# Designing a nanobody against a DUF5640 domain-containing protein

The target is a DUF5640 domain-containing protein from Planococcaceae.

Target sequence: MKWMRVLPIVLLTFLLAACGDSQLNLEGEWDANGSDGVAGSFDFKNNDLLTMDFGAMKFSYEWEVKGNQLHIVDKKDGEVKRDYFYEIEQHDKENITLYELDEDGKRVEGATIKLSK

Starting nanobody, numbered sequentially along the chain: QVQLVESGGGLVQAGDSLRLSCAASGLTDDIDYLGWFRQAPGREREFVASILLDDGDTYGTDSVKGRFAISRDNAKNTMYLQMNSLKPEDTAVYYCAAVEMPSPLTFKYYWGQGTQVTVSS

All structures here are predicted, and every judgement of binding is computed from them rather than measured.

## 1. Y59→V + S103→G

In the starting nanobody, Y59 of CDR2 lies against target residues A56, M57 and K58, while S103 of CDR3 rests on target Y84. The modelled interface deteriorates when both are replaced. No reliable pose emerges, so the new contacts are unknown. Both replacements remove side-chain surface, and glycine may also loosen the loop. The starting design remains the parent sequence, the best so far.

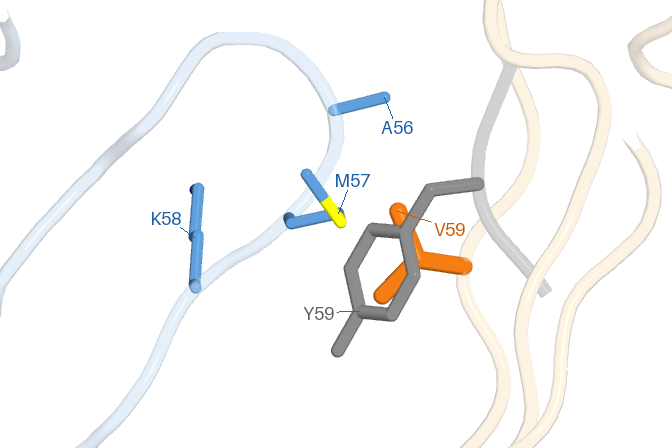
Y59→V beside target A56, M57 and K58, with the old side chain gray, the new one orange and target residues blue. The close-ups each come from a single predicted structure, whose polar contacts are dashed; the text follows the consensus of the predictions, so the two can differ.

## 2. D32→S + S103→A

D32 in the binder's CDR1 forms a salt bridge with target R82, and S103 touches target Y84. This variant's modelled interface deteriorates, and its placement is uncertain. Serine cannot supply the charge that pairs with arginine, a plausible cost, although the alanine may contribute too.

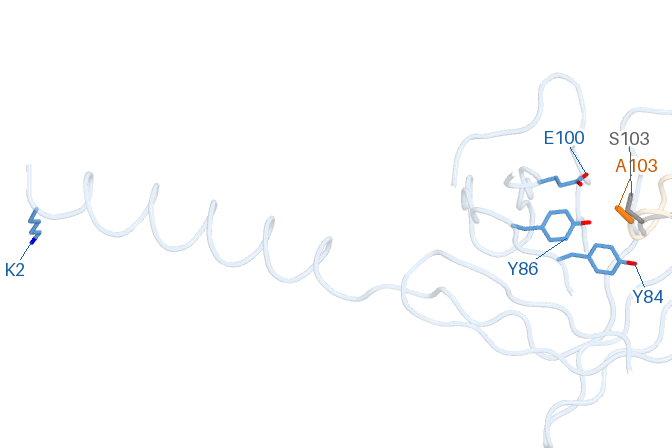
S103→A with target Y84, Y86 and E100.

## 3. Y59→P + L105→Q

Binder Y59 covers target A56 to K58. L105, in CDR3, nestles into a largely nonpolar target patch that includes V38, F42, F54 and I113. With these replacements the modelled interface deteriorates, leaving no trustworthy pose. Glutamine's polar amide is probably ill suited to that patch, while proline removes an aromatic ring and constrains the backbone.

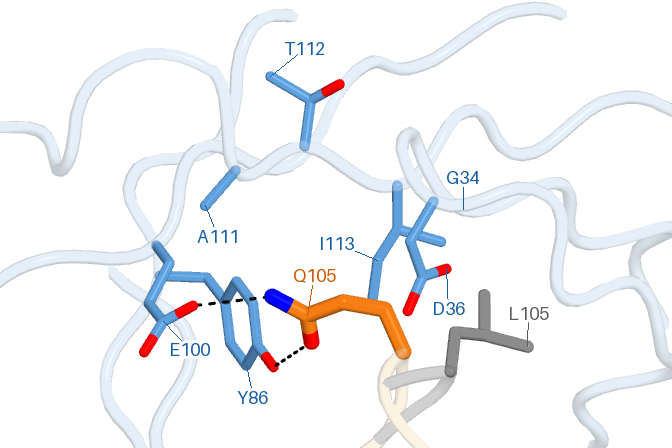
L105→Q near target G34, D36 and I113.

## 4. Y59→E + M101→W

Along with Y59 and its contacts to target A56 through K58, this variant changes CDR3 residue M101, which leans on target F59. The modelled interface deteriorates. The nanobody cannot be placed with confidence, so explanations are tentative: rigid tryptophan may not fit where flexible methionine does, and glutamate lacks tyrosine's flat packing surface.

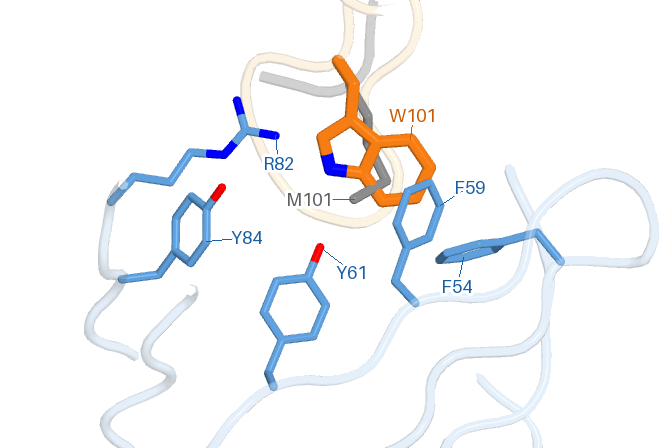
M101→W among target F54, F59 and Y61.

## 5. Y33→M + S50→D

Both binder residues face target M57: Y33 of CDR1 presses against it, and S50 of CDR2 only grazes it. Replacing them makes the modelled interface deteriorate, with no dependable pose. Losing the ring could be responsible, as could placing a charge beside a nonpolar side chain. The parent sequence is still the starting design.

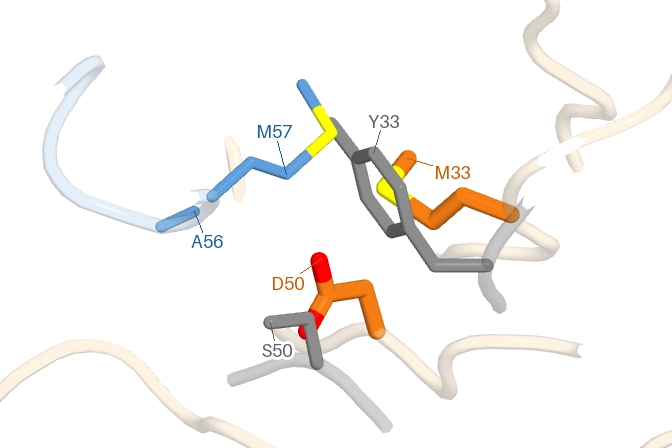
Y33→M + S50→D beside target A56 and M57.

## 6. L52→E

L52 sits in the binder's CDR2 and has no consistent contact with the target. The modelled interface improves with this single replacement.

The glutamate merely brushes target K58, but its neighbors shift. Binder D32 now packs against target F59, Y33 hydrogen-bonds to the backbone of target K58, and V99 reaches target M57, which binder Y59 no longer touches. A negative charge near lysine may help seat the loops, although no salt bridge appears. E52 enters the parent sequence.

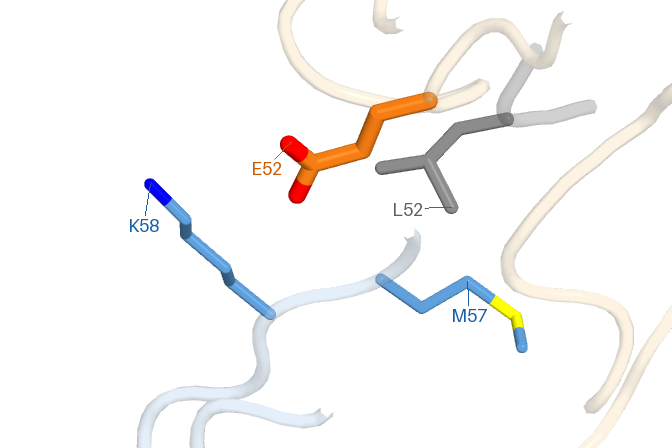
L52→E near target M57 and K58.

## 7. P102→V + S103→R

These CDR3 neighbors both meet target Y84, P102 through a backbone hydrogen bond and S103 through packing. Here the modelled interface improves.

V102 preserves the backbone bond, and R103 keeps the packing while adding a salt bridge to target E100. Binder P104 loses a contact with target Y86. Arginine's reach and charge offer a likely explanation, but its effect is not separated from that of valine. Both replacements are carried forward.

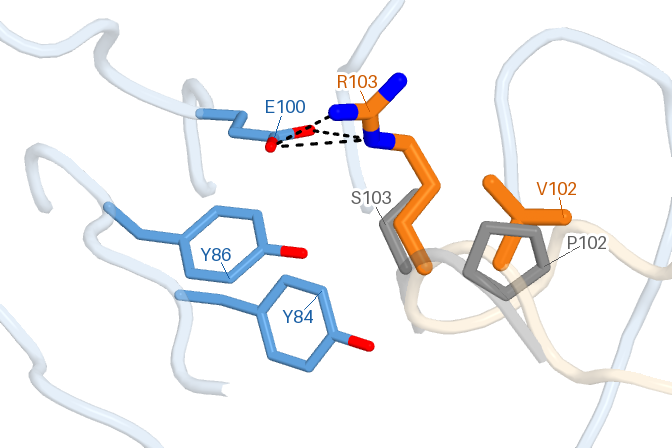
P102→V + S103→R with target Y84, Y86 and E100.

## 8. Y59→K + P104→A

In the current parent sequence, Y59 lies along target K58, and P104 of CDR3 contacts target M52 and Y84. The modelled interface deteriorates sharply.

K59 touches target A56 instead. A104 leaves proline's partners to pack against target Y86 and form a backbone hydrogen bond with it, while binder V102 loses its bond to target Y84. Alanine may be too small to hold the loop in place, and lysine may be repelled by target K58. Neither replacement is kept.

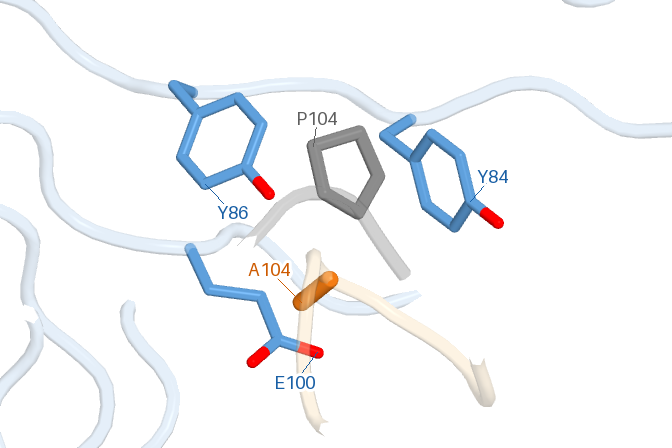
P104→A near target Y84, Y86 and E100, with the old binder laid onto the new pose.

## 9. Y33→S + L105→T

Binder Y33 packs against target M57 and F59 and hydrogen-bonds to the K58 backbone. L105 occupies the patch around target V38, F42 and F54. The result is a deterioration of the modelled interface.

S33 retains only a glancing contact with M57. T105 stays in the patch but no longer reaches target A32, N33 or A39, and binder P104 regains target Y86. The loss of tyrosine's packing and hydrogen bond is a likely cost, though threonine's polarity may also matter. The parent sequence stands.

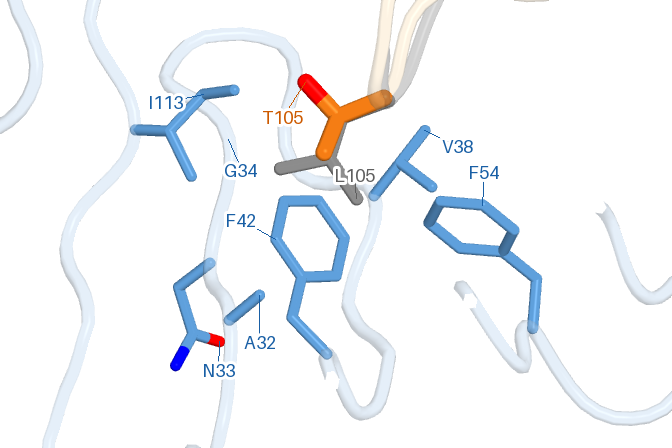
L105→T among target G34, V38, F42, F54 and I113.

## 10. M101→L + P104→T

Binder M101 now touches target F54, F59 and Y61 and makes a backbone hydrogen bond to R82. P104 rests on target M52 and Y84. In this variant the modelled interface deteriorates greatly.

L101 loses F54, and its backbone bond moves to target Y84, which binder V102 releases. T104 turns to hydrogen-bond with target E100 and touch I113. New polar links, from binder D54 to target K81 and binder T106 to target D36, do not compensate. The pair seems to shift CDR3 away from useful nonpolar packing and is discarded.

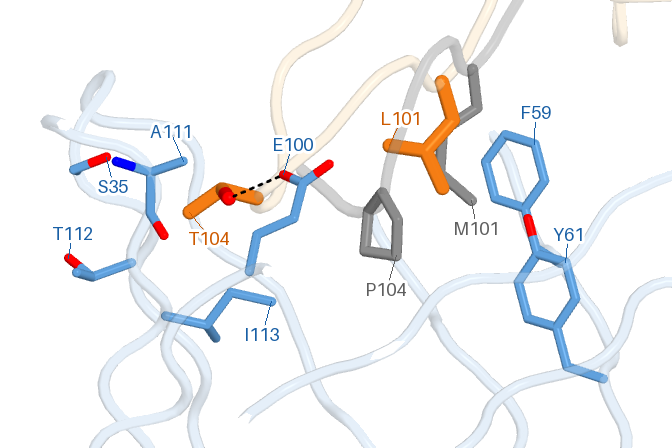
M101→L + P104→T with target F59, Y61, E100 and I113.

## 11. T106→V

T106 in the binder's CDR3 makes no persistent target contact. The modelled interface is essentially unchanged by valine. The new residue also finds no steady partner, although binder P104 picks up target Y86. Exchanging a hydroxyl for a methyl group presumably matters little where neither is engaged. The parent sequence keeps threonine.

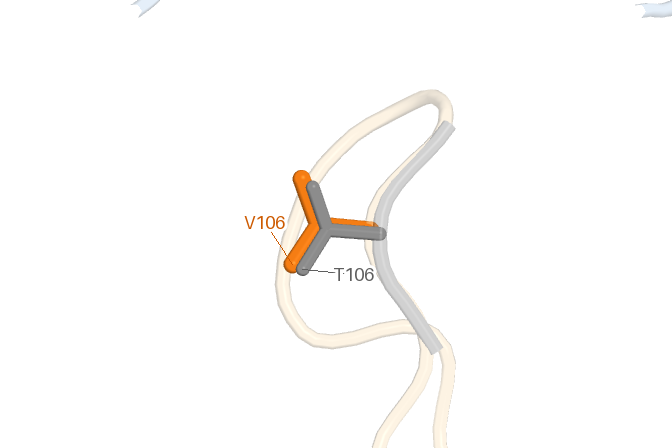
T106→V, with no target residue close enough to be drawn.

## 12. P104→I + L105→A

Binder P104 touches target M52 and Y84, while L105 spreads across a wider area that includes target V38, F42, F54 and I113. The modelled interface improves markedly.

I104 keeps proline's partners and adds F42, I72, Y86 and I113, all on target strands. A105 retains just V38 and F54, and binder T106 gains a hydrogen bond to target D36. Some contacts go: binder M101 leaves target F54, and V102 and R103 both release target Y84.

Isoleucine appears to take over as the hydrophobic anchor, with alanine perhaps making room for it. The replacements arrive together, so neither can take sole credit, and both join the parent sequence.

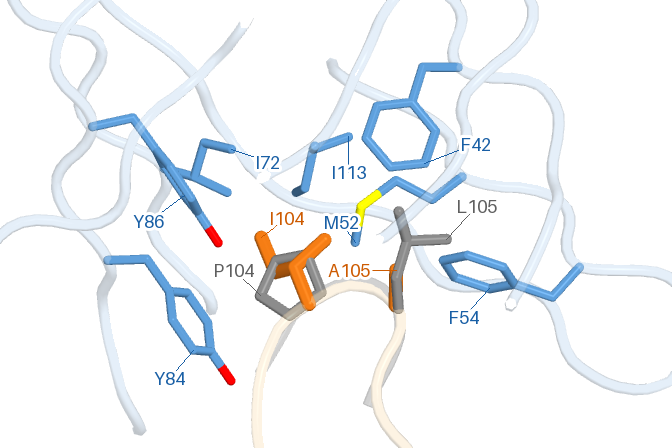
P104→I + L105→A among target F42, M52, F54, I72, Y84, Y86 and I113.

## 13. D29→N + I104→Y

D29 of the binder's CDR1 only skims target K81. I104 sits in the pocket lined by target F42, M52, I72, Y84, Y86 and I113. A large deterioration of the modelled interface follows.

N29 gains hydrogen bonds with target K76 and K81, but Y104 keeps only Y86 and I113. Binder D32 also comes close to the like-charged target D74. Tyrosine is probably too long and rigid for the pocket, though the asparagine's share is unknown. The variant is dropped.

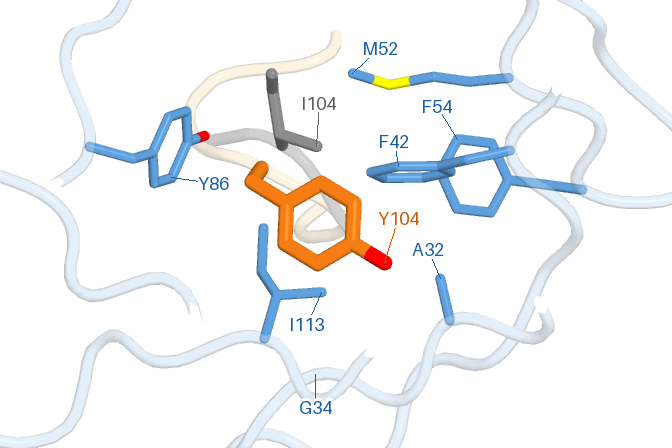
I104→Y near target F42, M52, F54, Y86 and I113.

## 14. Y33→T + A105→P

Binder Y33 engages target M57, F59 and the K58 backbone, and A105 touches target V38 and F54. The modelled interface deteriorates severely.

T33 holds only M57, while P105 adds target G34 and I113. Binder S50 and M101 lose their hydrogen bonds to target A56 and R82, respectively. Binder D54 loses its salt bridge to target K76 and, like binder D32, approaches the negatively charged target D74. Such widespread changes suggest that the nanobody shifts, through loss of the ring, proline's rigidity or both. The parent sequence is retained.

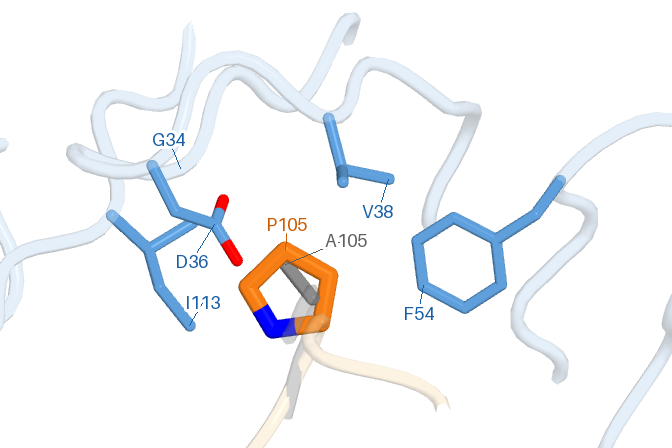
A105→P with target G34, V38, F54 and I113.

## 15. D54→R

D54 in the binder's CDR2 packs against target K76 and forms a salt bridge with it. Reversing the charge leaves the modelled interface about the same.

R54 pairs with target D74 and hydrogen-bonds to the K75 backbone, but sits near the positive K81. Binder I104 also gains target Y61. This part of the target carries both charges, so one salt bridge can apparently substitute for another. Aspartate stays in the parent sequence.

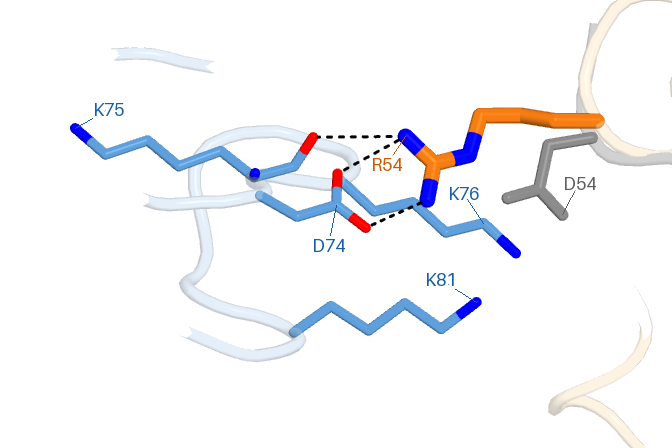
D54→R beside target D74, K75, K76 and K81.

## 16. I104→P + T106→V

Binder I104 fills the pocket between target F42, M52, I72, Y84, Y86 and I113, and T106 hydrogen-bonds to target D36. With this pair, the modelled interface deteriorates.

P104 reaches only M52, Y84 and Y86, and V106 cannot make the side-chain bond. Renewed packing of binder M101 on target F54 and R103 on target Y84 does not make up the difference. A less well filled pocket is a likely cause. Valine was neutral in variant 11, but threonine had no bond to lose then, so both replacements may contribute.

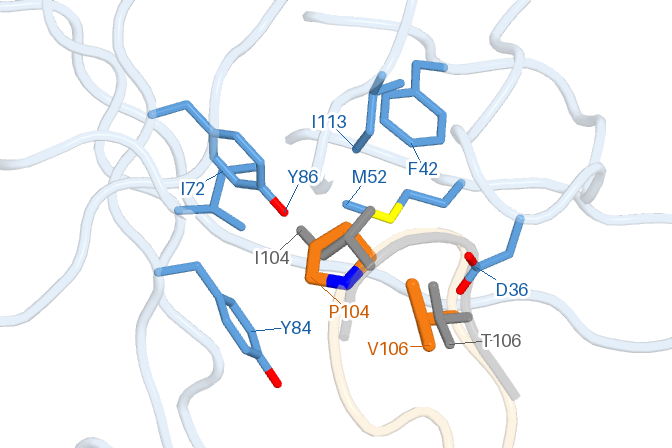
I104→P + T106→V with target D36, F42, M52, I72, Y84, Y86 and I113.

## What this target wants from a binder

The best design is variant 12, carrying L52→E + P102→V + S103→R + P104→I + L105→A. Its modelled interface is confidently predicted and greatly improved over the start.

Final sequence: QVQLVESGGGLVQAGDSLRLSCAASGLTDDIDYLGWFRQAPGREREFVASIELDDGDTYGTDSVKGRFAISRDNAKNTMYLQMNSLKPEDTAVYYCAAVEMVRIATFKYYWGQGTQVTVSS

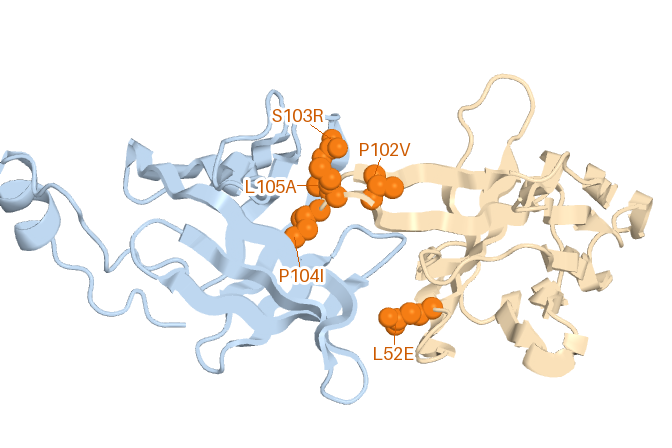
The final complex, with the target pale blue, the binder pale orange and side chains that differ from the start as orange spheres.

The predictions favor a branched hydrophobic anchor at binder position 104: isoleucine in the target's strand-lined pocket, paired with a small alanine at 105. Binder M101 and F107 extend the nonpolar surface, meeting target F59 and its neighbors. Another group gathers at target A56 to F59, where the favored design keeps tyrosines at binder positions 33 and 59 and gains from glutamate at 52.

Around this packing, the models favor complementary polar partners: binder D32 with target R82, R103 with target E100, and T106 with target D36. Binder position 54 accepts either aspartate or arginine.

The predictions argue against small, polar or bulky aromatic residues at binder position 104, glutamine, threonine or proline at 105, and replacing Y33, Y59 or M101. These warnings all come from paired replacements, so they are provisional for any one position. Above all, avoid trading nonpolar packing for extra hydrogen bonds, an exchange that fares poorly in these models.